Engineer: The target is a barstar (barnase inhibitor) domain-containing protein from Pasteurellaceae: MEVIIDCSLLLDEEDFYTQLMKQVDFGEFFGRNLDAFWDDIGLLYEKKIIFLNYGSLPNDMILFVNKIINLINESNAEHKGIDKRYLISIEILF

The starting binder is a nanobody: QVQLVESGGGLVQPGRSLRLSCAASGYEASLFTNAWYRQAPGKQRELVASISLDGSTNYADSVKGRFTISRDNGKNTVYLQMNSLKPEDTAVYYCNVIGFNYWGQGTQVTVSS

Co-folded model of the target and the binder:
């Protein structure tokens, strides 16, 4: 399953969570912050997250999107060599 | 400790080719989306190519059809094959993982007649 984040539509951090939650069911009590994202990151296992129009991000949103990406990176690093079922793929479309 | 060592840059004439290498240590490159960036004098660092962990590749429009990113998981090394080089490709080239905020020294590519 592919999750598409259109970076050209990211004006603030809330826009990221809005796009994400339309495609993946985080439940009604999801906190819409980095800690909540990390806690529920397993909902993204075996998915591909496509960052469309990545090059259009303004500077403050680059920092935020990179924080999201680094949480995904940390999840993958924790599962290296164990089981591909716990890996999350990231694809960058410019 | 994470280390990224770029190599393979040089001075070449327009139309020639170069192959850049990125030796990674302290992490397994195959678990991440690897990328090449470049920074020309006075410009911001820009993403030019990426390869995801499933092998999907993506390129900036300015390099499409001329550059090829690849990865050798056995050597933990990422490559950038640069063909049909133009003066506009002159920059310091950096490899990294998408999202990482630390950088190697880069490798200088200069394309000049």

Where do they meet?

Analyst: The nanobody's CDR2 lies along the target's S89 to L93 strand, near target K48 and F94. CDR1 and CDR3 meet the target helix bearing I69, N70, N73 and N76. Numbering is sequential along each chain, not an antibody scheme. All structures and binding effects here are a model's predictions, presumably reasonable but not measured.

Engineer: Call the best design so far the parent. What do T33->S in CDR1 and L53->F in CDR2 do to it?

Analyst: They are predicted to impair binding severely. In the parent, T33 hydrogen-bonds to the backbone of target I90, and L53 rests against target S89. The new design cannot be placed reliably, so contacts cannot explain the loss.

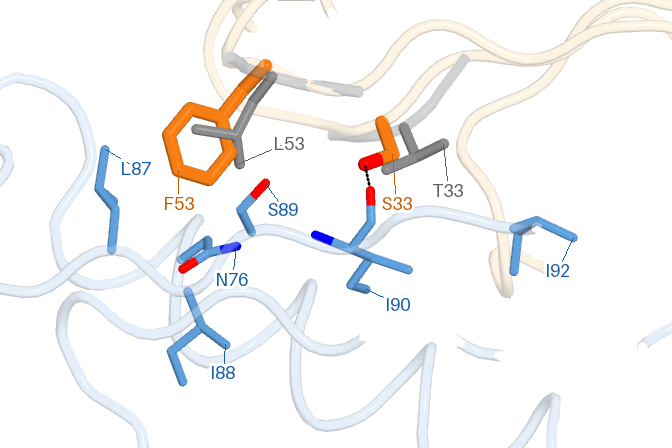
T33->S and L53->F are shown with old side chains gray, new ones orange, and target residues, including S89 and I90, blue. These views use one predicted model apiece and draw its polar contacts as dashes; the discussion ignores those that don't recur across predictions.

Engineer: What about L31->V in CDR1 with Y59->E in CDR2?

Analyst: This design is predicted to improve binding and becomes the parent. V31 keeps the backbone hydrogen bond to target N76 and contact with K80, while trading contact with L87 for packing against N76. The shorter side chain may fit the helix better. Binder position 59 only grazes target F94 either way, but neighbouring N58 gains contact with F94, so either replacement could contribute.

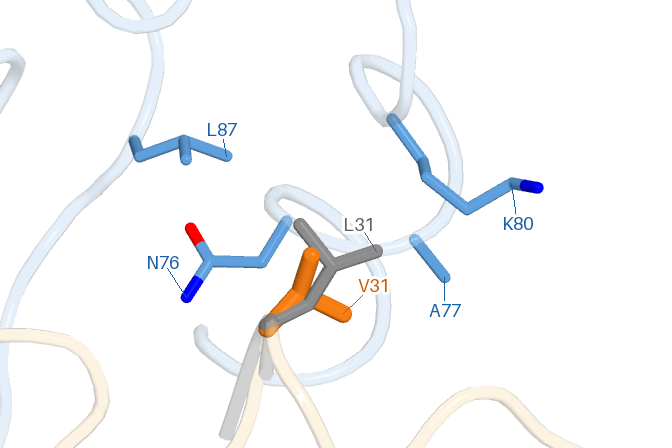
L31->V is shown beside target N76, K80 and L87.

Engineer: And F32->M in CDR1, with the reversal E59->Y?

Analyst: The pair is predicted to strengthen binding, and both carry forward. M32 lies against target N73 as phenylalanine does, and binder position 59 stays peripheral. Flexible methionine may suit that polar surface better than a rigid ring, though the contacts show no difference.

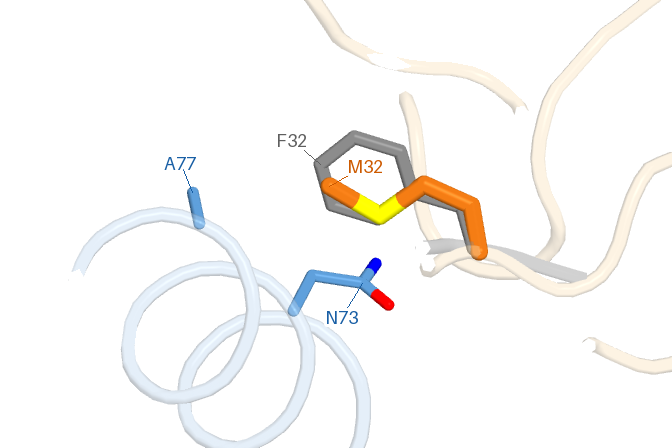
F32->M appears with target N73 and A77.

Engineer: How do L53->F and N58->L, both in CDR2, fare?

Analyst: They are predicted to weaken binding greatly, and no dependable binding arrangement emerges. The parent's N58 hydrogen-bonds to target E91 and the I92 backbone, which a leucine side chain cannot do. That is a plausible cost, but so is the bulkier F53 beside target S89.

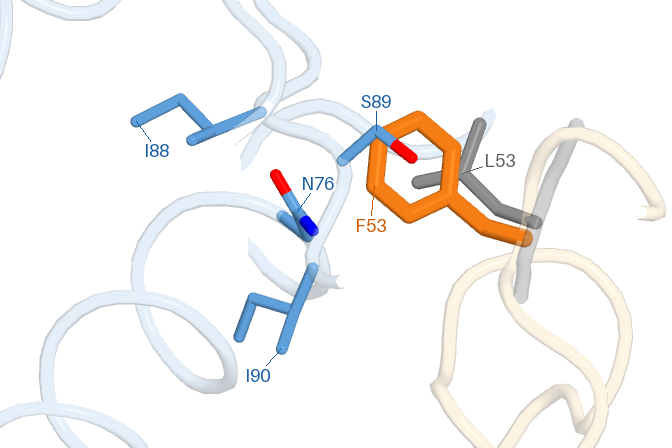
L53->F is overlaid on the parent's pose near target I88, S89 and I90.

Engineer: Staying in CDR2, what about S50->T and Y59->F?

Analyst: These are predicted to improve binding, giving a new parent. S50 hardly reaches target I92, whereas T50 packs against it, as binder N58 now does too. Threonine's extra methyl group probably fills space beside this hydrophobic residue. F59 still only brushes target F94, though its effect is not isolated.

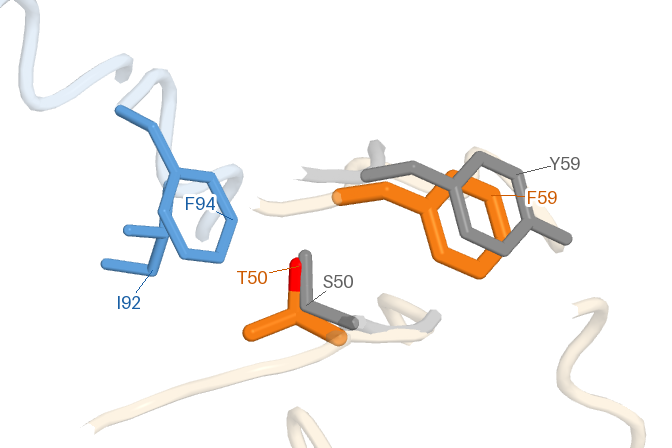
S50->T and Y59->F are drawn with target I92 and F94.

Engineer: Suppose the reversal M32->F comes with N58->D?

Analyst: That is predicted to impair binding sharply. F32 still meets target N73. D58 loses the hydrogen bonds to target E91 and I92, shifting toward L93 and bonding to the F94 backbone. Aspartate lacks asparagine's side-chain donor and may be repelled by E91, although giving up methionine could also matter.

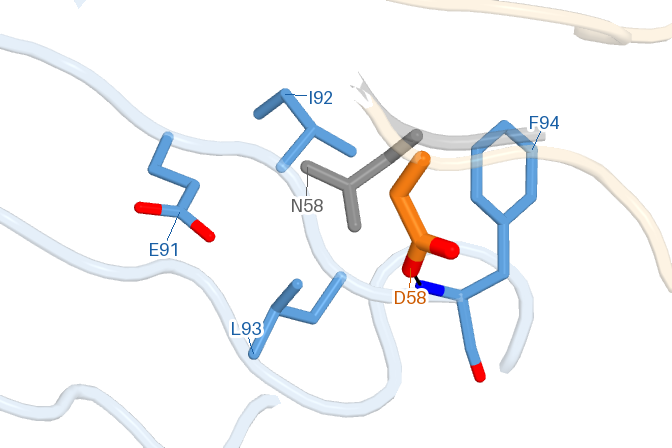
N58->D is shown along target E91 through F94.

Engineer: What happens with F59->G, plus G99->Y in CDR3?

Analyst: Binding is predicted to weaken greatly. Y99 reaches target Y54, N66 and I69, even hydrogen-bonding to Y54, but glycine's backbone bond to target N70 disappears. Binder I98 also loses target I69, and binder E28 loses target K80. The ring may displace the loop, while glycine at 59 may loosen the nanobody's backbone.

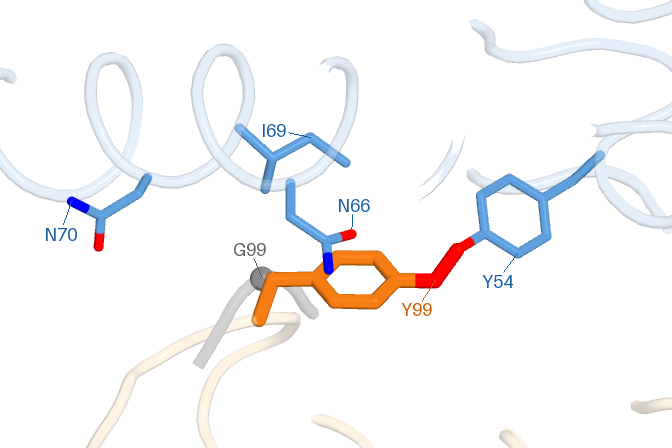
G99->Y appears among target Y54, N66, I69 and N70.

Engineer: And G99->V with F59->Y?

Analyst: This pair is also predicted to impair binding severely. V99 contacts target N66, I69 and N70 but lacks the backbone bond to N70. Binder E28 and T50 lose their packing against target K80 and I92, respectively. Since earlier parents tolerate Y59, the likelier problem is a side chain at 99.

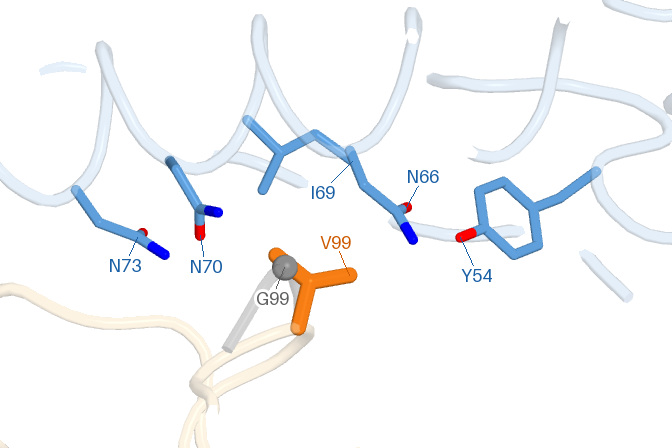
G99->V is drawn near target N66, I69 and N70.

Engineer: What about V31->S, with S52->N in CDR2?

Analyst: Together they are predicted to weaken binding sharply. In this parent, V31 packs against target N76 and L87; serine loses that packing and the backbone bond to N76. N52 reaches target E91 more fully than serine, yet binder L53 leaves target S89, and the bonds from binder S56 to target K48 and binder N58 to target I92 vanish. Both loops may be unseated.

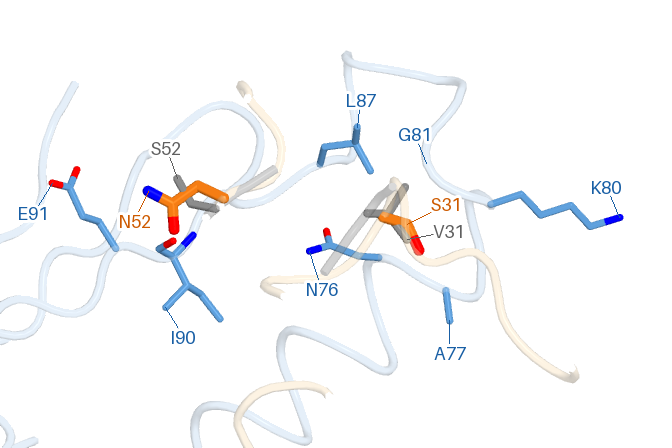
V31->S and S52->N are shown with target N76, L87 and E91.

Engineer: How does S52->D do alongside E28->Q in CDR1?

Analyst: The design is predicted to impair binding. Q28 keeps the contact with target K80. D52 gains a salt bridge to target K48, but sits near negatively charged target E91, and binder S56 loses its bond to K48. Repulsion and the lost bond probably outweigh the new attraction.

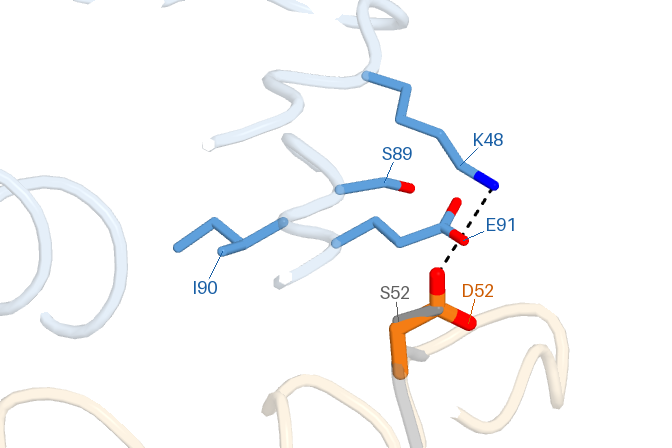
S52->D appears beside target K48 and E91.

Engineer: What follows from N58->F and F59->I?

Analyst: They are predicted to weaken binding greatly, leaving no trustworthy pose to inspect. Phenylalanine cannot reproduce asparagine's side-chain hydrogen bonding along the target strand, so I suspect position 58 more than peripheral 59.

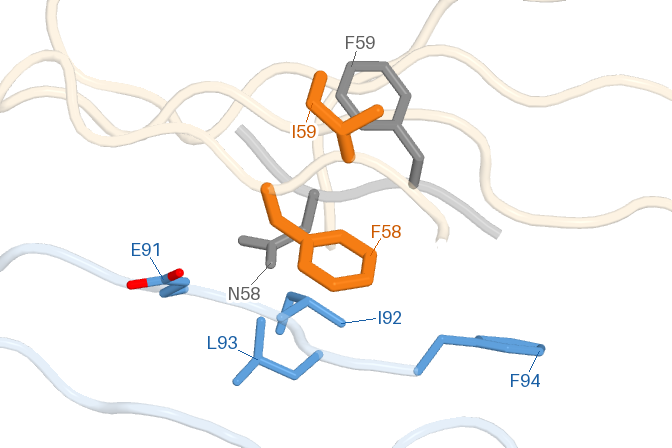
N58->F and F59->I are drawn with target E91 through F94.

Engineer: And N58->E with F59->G?

Analyst: That combination is predicted to impair binding. E58 contacts target L93 and F94 but loses the bonds to E91 and I92, and brings a negative charge near E91. Binder S56 also loses its bond to target K48, while G59 remains marginal. As with aspartate, an acid seems poorly matched here.

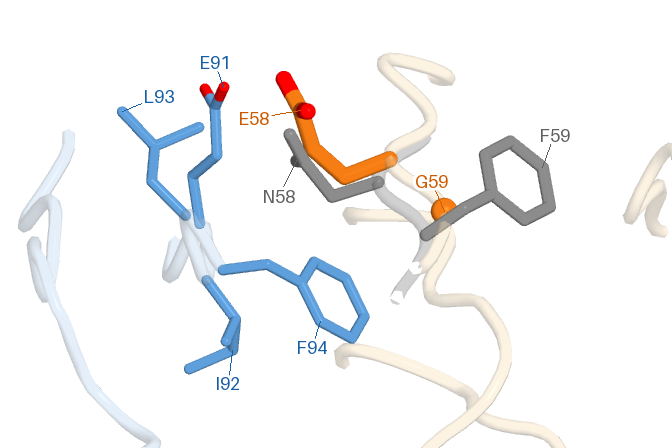
N58->E and F59->G appear alongside target E91 through F94.

Engineer: Within CDR1, what do E28->D and V31->S do?

Analyst: Binding is predicted to weaken. D28 adds a salt bridge to target K80. S31 keeps the backbone bond to target N76 but loses valine's packing against N76 and L87. This suggests that nonpolar bulk at 31 matters even when the hydrogen bond survives.

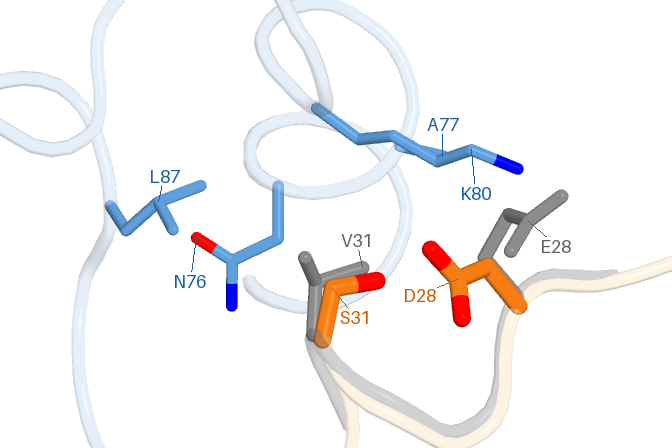
E28->D and V31->S are shown near target N76, K80 and L87.

Engineer: In CDR3, how about I98->V and F100->Y?

Analyst: They are predicted to leave binding about the same, so the parent stays. V98 preserves isoleucine's packing against target I69 and I92 and its backbone bond to N73. Y100 makes fuller contact with target N73 than phenylalanine, with no evident net benefit.

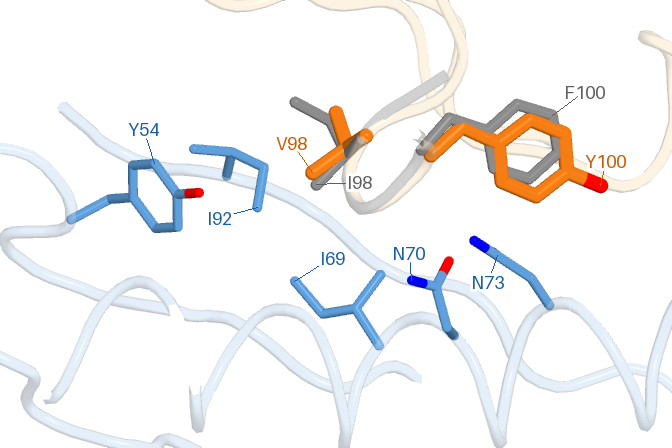
I98->V and F100->Y are drawn with target I69, N73 and I92.

Engineer: And V97->S with I98->F, in the same loop?

Analyst: These are predicted to impair binding severely. F98 keeps isoleucine's contacts and adds target Y54, but binder G99 loses its bond to target N70. The ring may push the loop aside. Binder position 97 scarcely meets the target in either form, so serine could instead act by altering the loop's support.

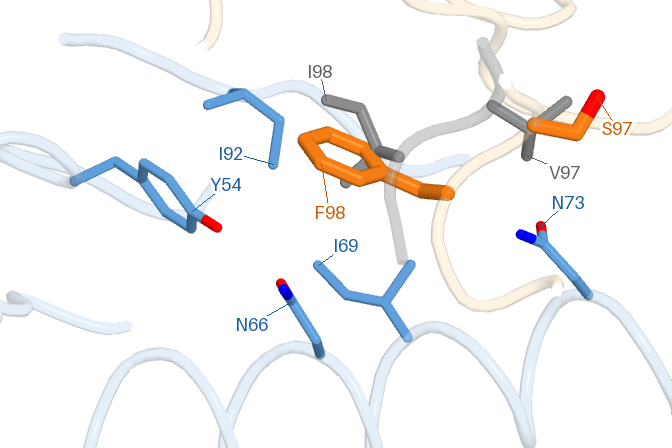
V97->S and I98->F appear near target Y54, I69, N73 and I92.

Engineer: What about V31->G with L53->F?

Analyst: The pair is predicted to weaken binding greatly. G31 gives up valine's packing and its bond to target N76. F53 keeps target S89 and adds L87, while binder G99 loses its bond to target N70. Removing valine probably hurts, but F53 may contribute too.

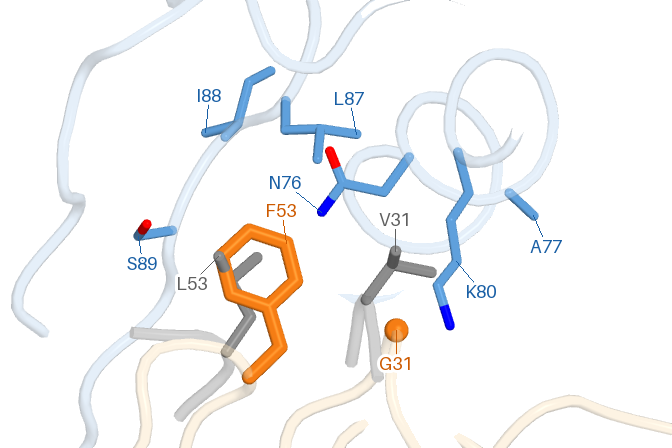
V31->G and L53->F are shown with target N76, L87 and S89.

Engineer: Which design is best overall?

Analyst: The one carrying L31->V, F32->M, S50->T and Y59->F, which together are predicted to strengthen binding greatly over the start: QVQLVESGGGLVQPGRSLRLSCAASGYEASVMTNAWYRQAPGKQRELVATISLDGSTNFADSVKGRFTISRDNGKNTVYLQMNSLKPEDTAVYYCNVIGFNYWGQGTQVTVSS

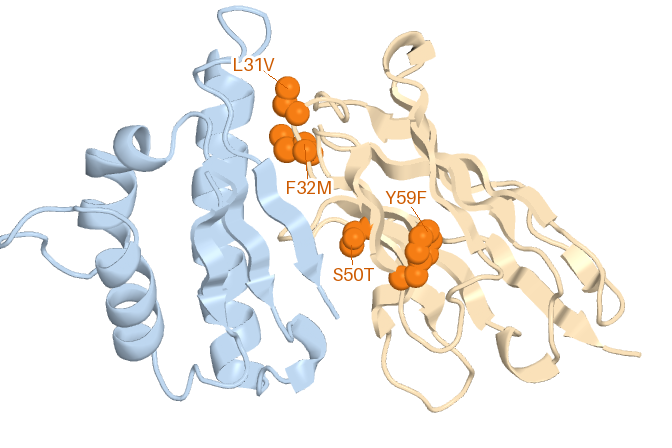
The whole complex shows the target in pale blue and the binder in pale orange, with side chains changed from the start as orange spheres.

Engineer: So what does this target want from a binder?

Analyst: Along its strands, the predictions favor well-placed polar groups: binder N58 bonding to target E91 and the I92 backbone, binder T33 to the target I90 backbone, and binder D54 and S56 to target K48. Along its helix, they favor backbone hydrogen bonds from binder 31, 98 and 99 to target N76, N73 and N70, respectively.

Around those bonds, they favor modest packing groups on the binder: valine at 31, methionine at 32, threonine at 50, leucine at 53, and isoleucine or valine at 98. Framework L47 and A60 cover target F94, though neither is varied.

The predictions disfavor replacing binder N58 or G99, shrinking 31 to serine or glycine, enlarging S52, placing acids near target E91, and putting phenylalanine at binder 53 or 98. These lessons are inferred from paired replacements, but a pattern recurs: new contacts tend not to make up for the hydrogen bonds they displace.